# Side-chain recognition between a minibinder and a Streptomyces lipoprotein

The starting design is a 79-residue minibinder that lays four strands and its second helix against a largely β-stranded surface. Its target is a lipoprotein, or possibly one domain of it, from an unclassified Streptomyces.

Target sequence: MNRHTRTGSLAATGAVTLLLTLTTACGVAHKGDVQPDAVEKQAHTFTTQTLDALRSTIGAPTTTTYENKWTKCATETPGQHRFEYVYAVTIPVPTSKAKPALAAARADFTRRGYTLAYVPNPSSGAGATPPKTKWIINLNVRTTSFLLYVDSDCVFTRHDPKTTS

Starting binder: DFEDVVARLEEELEERGFPLARAVVREDDDGELVILEFVDPETGTRVEFFFDLNGDDPRIVNAFFDTPEETEWFRAVLR

Predicted complex (target, then binder):
Amino acid sequence: MNRHTRTGSLAATGAVTLLLTLTTACGVAHKGDVQPDAVEKQAHTFTTQTLDALRSTIGAPTTTTYENKWTKCATETPGQHRFEYVYAVTIPVPTSKAKPALAAARADFTRRGYTLAYVPNPSSGAGATPPKTKWIINLNVRTTSFLLYVDSDCVFTRHDPKTTS
Amino acid sequence: DFEDVVARLEEELEERGFPLARAVVREDDDGELVILEFVDPETGTRVEFFFDLNGDDPRIVNAFFDTPEETEWFRAVLR
Repeated sequence: MNRHTRTGSLAATGAVTLLLTLTTACGVAHKGDVQPDAVEKQAHTFTTQTLDALRSTIGAPTTTTYENKWTKCATETPGQHRFEYVYAVTIPVPTSKAKPALAAARADFTRRGYTLAYVPNPSSGAGATPPKTKWIINLNVRTTSFLLYVDSDCVFTRHDPKTTS
Repeated sequence: DFEDVVARLEEELEERGFPLARAVVREDDDGELVILEFVDPETGTRVEFFFDLNGDDPRIVNAFFDTPEETEWFRAVLR
């Protein structure tokens, strides 16, 4: 006869197994998995830090969100949560201020100990990666603006991020 | 010319163990931004290229490399 197979059997075995299972279950969480909100906060912090570094050159112009998106990354095991977060803003920058603004950004990256990106033409942009991370902070020079693009790389998250496009 | 540059990057990077993992294309009022991400699947090492296709002559804006040796090699390839 089928009975409460989960309740009856698990309750009896669960008294002893519950103690062992509780200790084992408490250890199952993946230590490296991150909260999506923490990744978002970090990206916004890099954005704010860079904007602050530009302030003496361009002030605090109103920015426009260019990208705010989670994208699924490839995984080897189905059911893993692996995603990449991008936060990007467009910053109004007069053409005459582009060169000193890039210099200010590079000085800030250097002061923070970040690894500078290779930029074939230094007037086209600047970029950096904080040490021991895979974050990319990239400035592209456009006609009358910068694009500030912050990318987390693929990270394992504790759950799926709330939005996808 | 842009397609030729991308084809050369794909070929050279794949030969070195960095197959193309992701391409992002974004059009906006300032033109077209193309981001190519190449990843060594064994180490997770990433090489990303940002292209600004605003106007007639596309340019590589930034390239992110994990090591100085990769930087010098890619400078030679991009010439």

The binder's Phe50 and Phe64 rest on target Ile136 and Asn138, while its Arg22 and Arg46 pair with target Glu84 and Asp151. Its fourth strand makes a backbone hydrogen bond with target Tyr118.

All structures and binding changes here are computed by a predictive model, not measured. Each mutant is compared with the template, the best design up to that point.

## Glu27→Arg

This mutant is probably a better binder, by prediction, and becomes the template. Neither side chain at this first-strand position steadily touches the target, so the benefit appears indirect. Elsewhere, binder Arg22 gains contacts with target Ala74 and the Lys72 backbone.

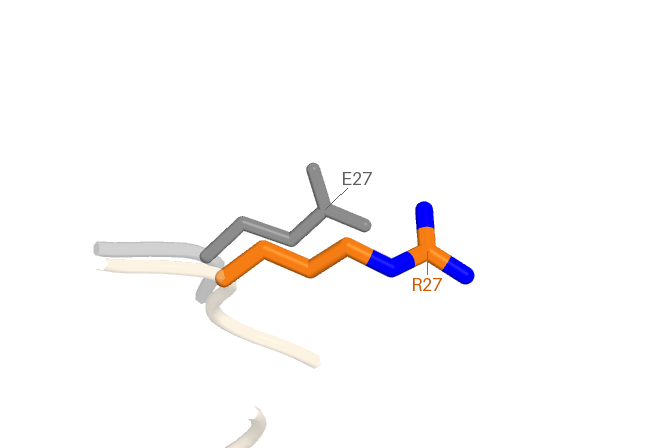
Glu27→Arg, with no target residue near enough to draw; close-ups show old side chains gray, new ones orange and target residues blue. In every panel, a dashed line is a polar contact in that particular model; the discussion ignores those that don't recur across predictions.

## Arg22→Tyr, Glu37→Thr, Thr45→Leu and Pro58→Ile

These substitutions sharply reduce predicted binding, and the pose shifts. In the first strand, Tyr22 replaces a salt bridge to target Glu84 with a hydrogen bond and loses target Lys72 and Ala74. Thr37 removes a charge clash with Glu84 and Asp151, while binder positions 45 and 58 contribute little before or after. No single substitution can be blamed.

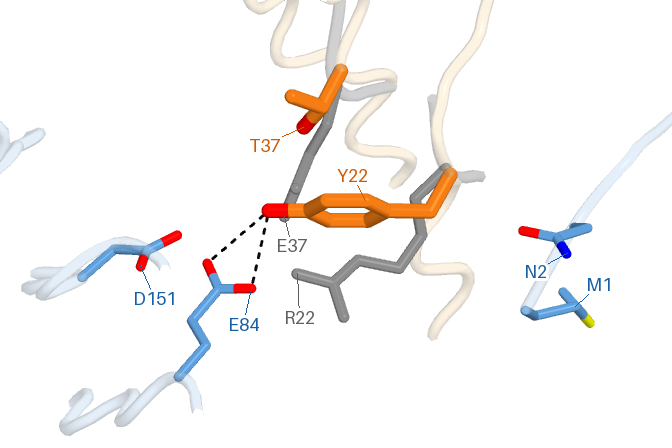
Arg22→Tyr and Glu37→Thr, with target Glu84 and Asp151.

## Glu48→Arg

Relative to the template, this substitution greatly weakens the modelled association. On the third strand, Arg48 replaces repulsion from target Asp151 with salt bridges to Glu84, Asp151 and Asp153. However, the pose shifts and binder Arg22 loses its hold on target Lys72, Ala74 and Glu84. The two arginines may be competing for Glu84.

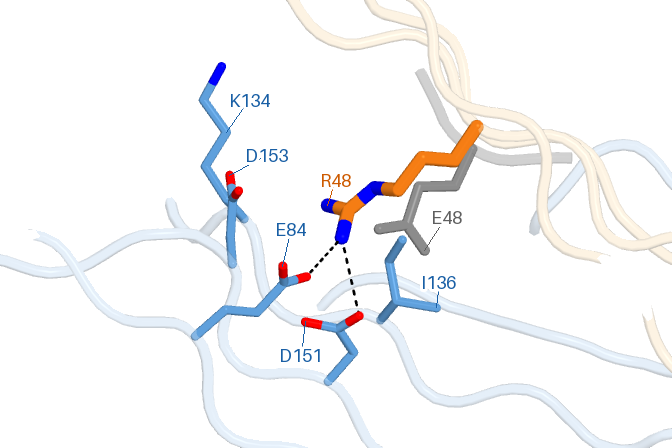
Glu48→Arg, with target Glu84, Asp151 and Asp153.

## Arg22→Trp

Predicted binding is likely on par with the template, which is retained. Trp22 gives up the arginine's salt bridge and neighbouring contacts but packs against target Glu84. Its broad ring may compensate for the missing charge.

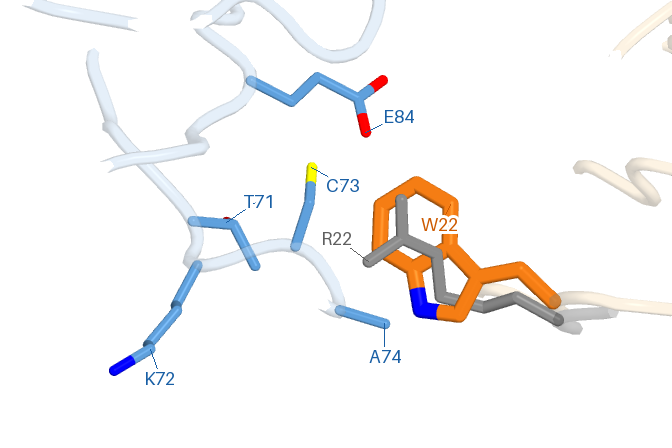
Arg22→Trp, with target Lys72, Ala74 and Glu84.

## Arg22→Val

The computed verdict is strongly detrimental, and the model cannot place the binder reliably. Valine plausibly lacks the reach that lets arginine or tryptophan engage target Glu84, though no dependable structure is available to show this.

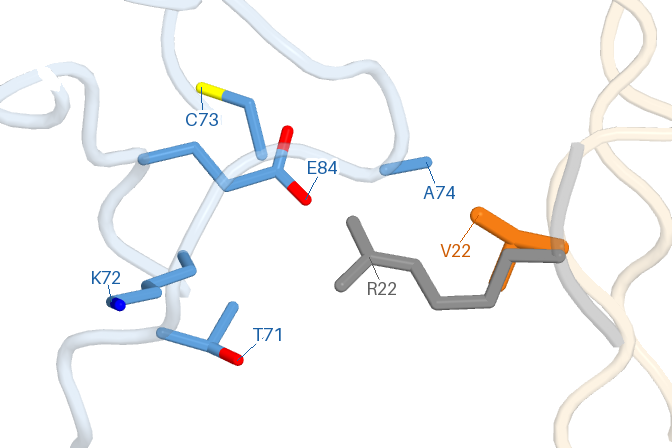
Arg22→Val laid onto the template's pose, with target Lys72, Ala74 and Glu84.

## Arg75→Gln

With this second-helix substitution, predicted binding holds, and the template stands. Arg75 packs against target Tyr118, whereas Gln75 has no lasting contact, suggesting that this packing is dispensable.

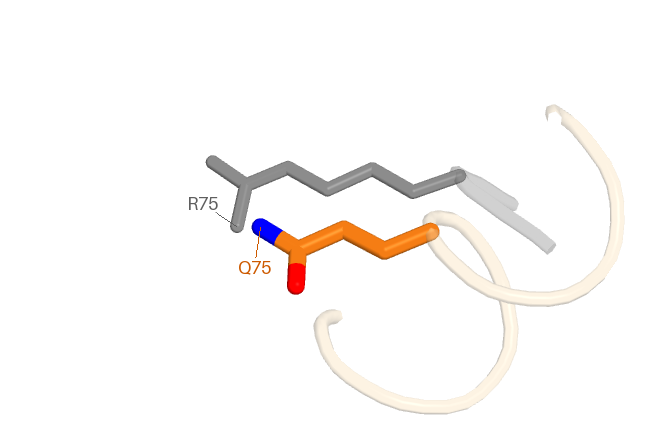
Arg75→Gln, with no target residue near enough to draw.

## Asp28→Glu

The model marks this mutant as probably a worse binder. In the first strand, Asp28 hydrogen-bonds to target Tyr66 and forms a salt bridge with target Arg142. Glu28 keeps only the packing against Tyr66. The charge is unchanged, so the extra methylene presumably misplaces the carboxylate.

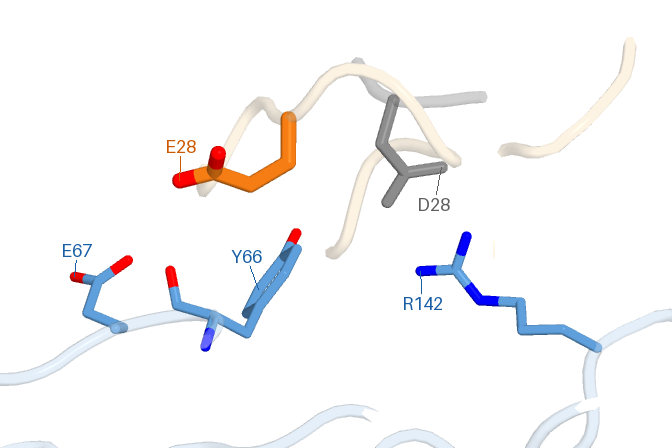
Asp28→Glu, with target Tyr66 and Arg142.

## Pro58→Phe

This substitution leaves predicted binding essentially as it was and is not kept. Neither residue at this loop position engages the target consistently, so the added ring seems to find no partner.

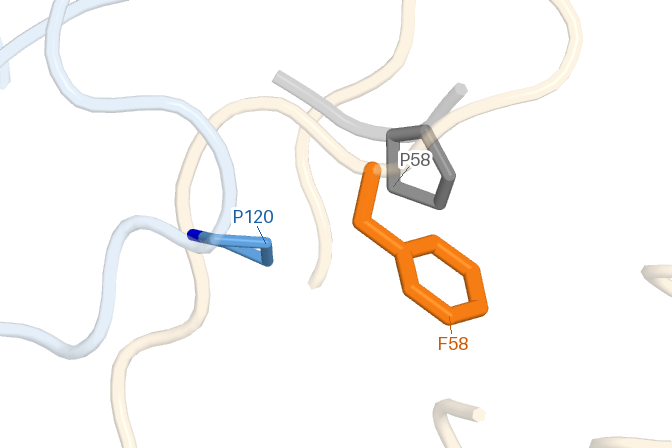
Pro58→Phe, with target Pro120.

## Arg26→Phe, Asp28→Tyr, Ile35→Pro and Phe64→Met

Together these weaken the modelled association, and the binder docks differently. Phe26 leaves target Glu67 for the patch around target Ile136, which binder position 64 no longer touches. Tyr28 moves from target Tyr66 and Arg142 to Thr129 and Lys134, and Pro35 only grazes target Tyr149. Proline may disturb the second strand, but the effects cannot be separated.

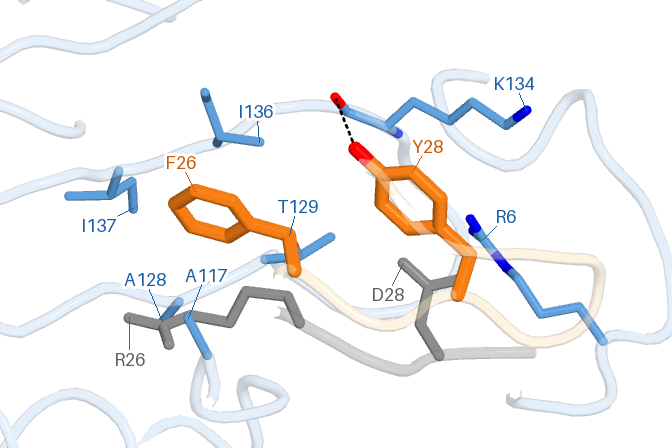
Arg26→Phe and Asp28→Tyr, with target Thr129, Lys134 and Ile136.

## Arg26→His, Ile60→Glu and Phe64→Trp

This mutant is expected to bind more loosely than the template. His26 trades the salt bridge to target Glu67 for packing on Tyr66. In the fourth strand, Glu60 brushes target Asn121 and Ser124, and Trp64 extends from target Ile136 to Ala117, Gly127 and Asn138. That wider coverage accompanies the loss of binder Arg22's contacts with target Lys72 and Ala74, leaving the cause uncertain.

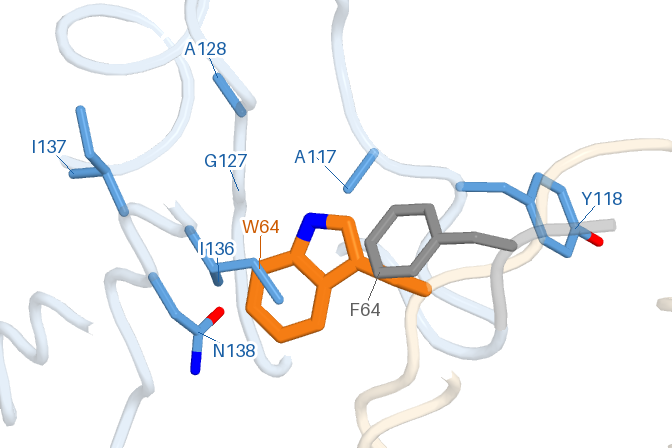
Phe64→Trp, with target Ala117, Gly127, Ile136 and Asn138.

## Arg22→Lys, Asp28→Glu and Glu48→Gln

The combination is judged highly detrimental to predicted binding, and no reliable pose emerges. It alters the binder's salt-bridge partners for both target Glu84 and Arg142, while neutralising the charge near target Asp151. Glu28 is unfavourable alone, but the other shares are unknown.

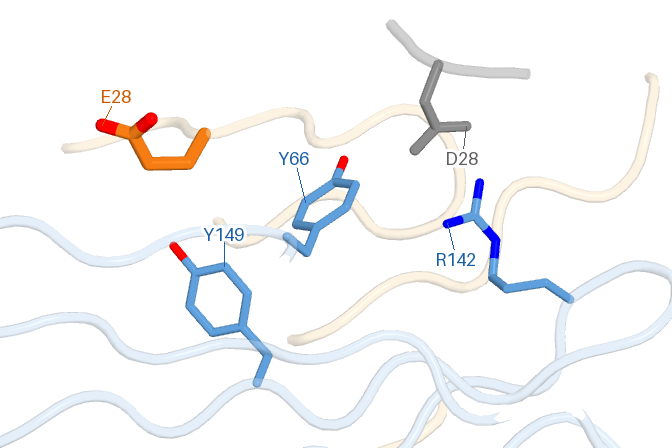
Asp28→Glu laid onto the template's pose, with target Tyr66, Arg142 and Tyr149.

## Glu32→Ile, Val61→Thr and Ala63→Val

Here predicted binding improves, and all three enter the template. In the fourth strand, where the old residues make little contact, Thr61 packs against target Ser124 and Asn140 and hydrogen-bonds to the latter. Val63 packs on target Tyr118 and pairs with its backbone. Second-strand Ile32 loses a marginal contact with target Arg142. β-Branched residues favour strands, so Val63 may steady the pairing, although its effect is not isolated.

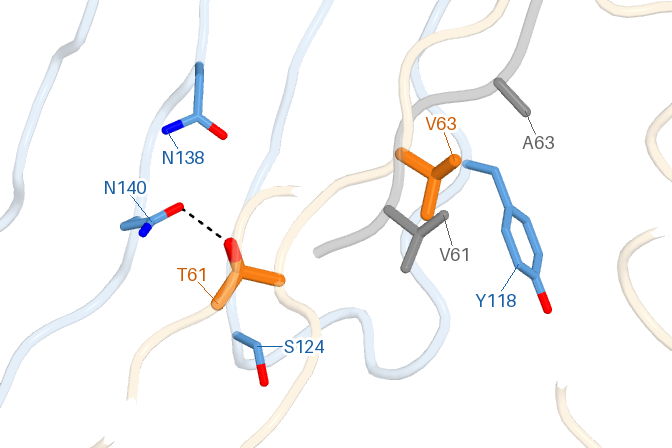
Val61→Thr and Ala63→Val, with target Tyr118, Ser124 and Asn140.

## Glu48→Arg, Thr61→Val, Glu70→Ala and Thr71→Arg

The prediction is for a better binder, and this mutant becomes the template. Arg48 now bridges to target Asp151 and hydrogen-bonds to the Lys134 backbone, leaving Glu84 to binder Arg22. This may explain why a substitution that is costly alone is tolerated here.

The restored Val61 packs on target Asn140 without the hydrogen bond. In the second helix, position 70 stays clear of the target, while Arg71 reaches the backbone of target Leu116, beyond the threonine's range. The credit belongs to the group.

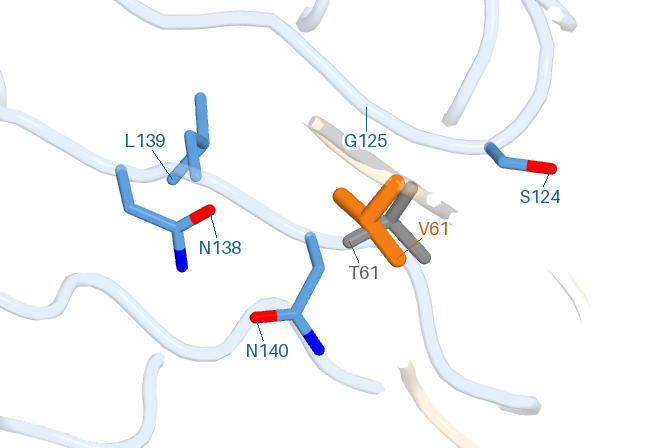
Thr61→Val, with target Ser124, Asn138 and Asn140.

## Phe50→Asn

This third-strand substitution reduces predicted binding. Phe50 spans target Ile136, Asn138 and Tyr149. Asn50 hydrogen-bonds to target Asn138 and Asn140 but abandons Ile136 and Tyr149, and the pose shifts. The polar bonds apparently cannot replace the ring's burial.

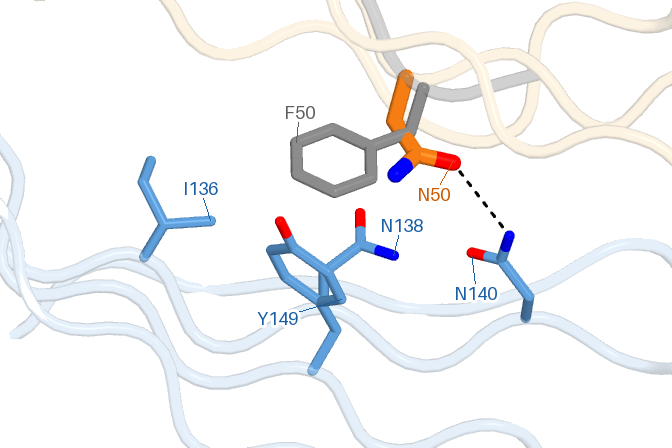
Phe50→Asn, with target Ile136, Asn138, Asn140 and Tyr149.

## Arg22→Met

Relative to the template, methionine weakens the computed association. Met22 packs against target Ala74 and Arg6 but loses Glu84 and the Lys72 backbone. Both arginine and tryptophan contact Glu84, suggesting that a long side chain is insufficient without that contact.

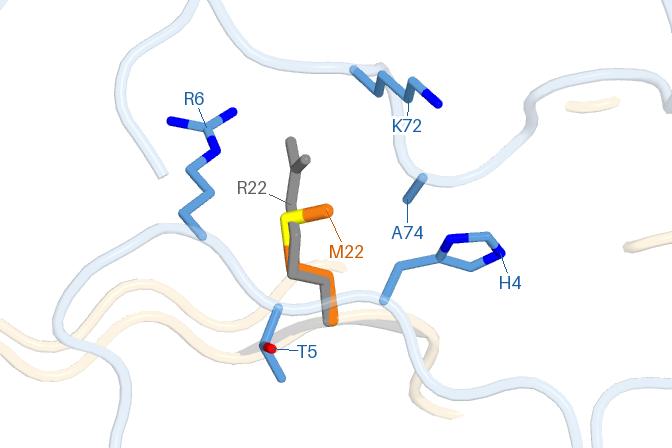
Arg22→Met, with target Arg6, Lys72 and Ala74.

## Arg26→Phe, Arg46→Tyr, Val63→Met and Phe65→Val

Binding is predicted to be much looser than the template's. Phe26 exchanges polar bonds with target Tyr66 and Glu67 for packing on both and on Tyr149. Third-strand Tyr46 gains hydrogen bonds to target Glu84 and the Ala74 backbone. Met63 preserves the pairing with target Tyr118, while Val65 loses a faint contact there. Binder Arg48 also turns from target Lys134 toward Glu84, but the contacts do not clearly explain so large a loss.

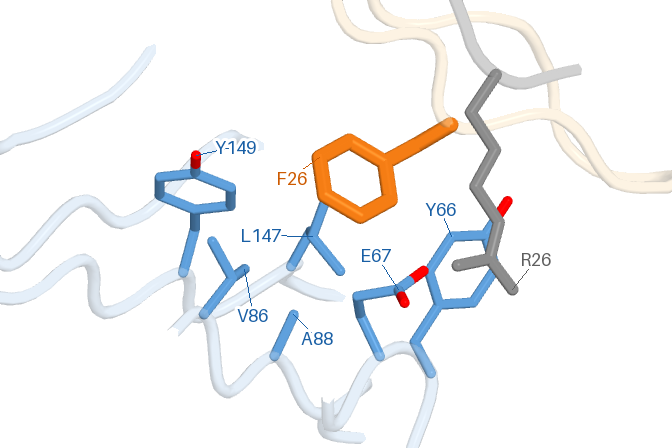
Arg26→Phe, with target Tyr66, Glu67 and Tyr149.

## Arg26→Leu

The computed verdict is beneficial, and Leu26 is kept. It gives up the salt bridge to target Glu67 and the hydrogen bond to the Tyr66 backbone, and packs against Tyr66 and Tyr149. Binder Arg27 gains a backbone hydrogen bond to Tyr66, and binder Asp30 bonds to target Thr143. A compact aliphatic group may suit these two rings; phenylalanine and histidine appear here only alongside other substitutions, so they cannot be fairly compared.

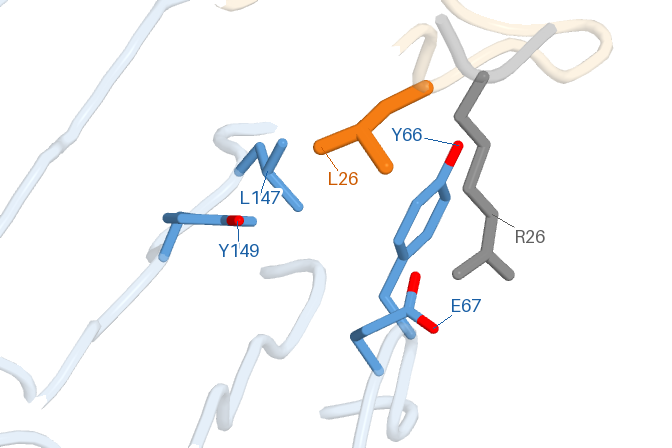
Arg26→Leu, with target Tyr66, Glu67 and Tyr149.

## What the target asks of a binder

The Leu26 mutant is the best design overall, with a confidently modelled interface and far better predicted binding than the start. It carries Arg26→Leu, Glu27→Arg, Glu32→Ile, Glu48→Arg, Ala63→Val, Glu70→Ala and Thr71→Arg.

Final binder: DFEDVVARLEEELEERGFPLARAVVLRDDDGILVILEFVDPETGTRVRFFFDLNGDDPRIVNVFFDTPEAREWFRAVLR

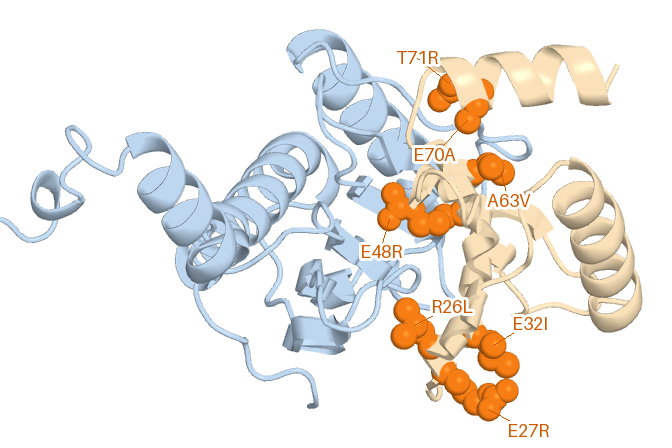
The final complex, with the target pale blue, the binder pale orange and side chains that differ from the start as orange spheres.

The predictions favour a hydrophobic core, with binder Phe50 and Phe64 over target Ile136 and Asn138, and binder Leu26 against target Tyr66 and Tyr149. Binder Val63 pairs with target Tyr118, and the Asp30 loop hydrogen-bonds to target Thr143 through Ser145.

Around this core, they favour precisely placed charges: a short aspartate at binder position 28 for target Arg142, and arginine at 22 for target Glu84, with tryptophan a tolerated alternative. Arg48 suits target Asp151 only in a setting where Arg22 keeps its contacts.

They disfavour valine or methionine at binder position 22, glutamate at 28, asparagine at 50, and new salt bridges that come at the cost of the established pose.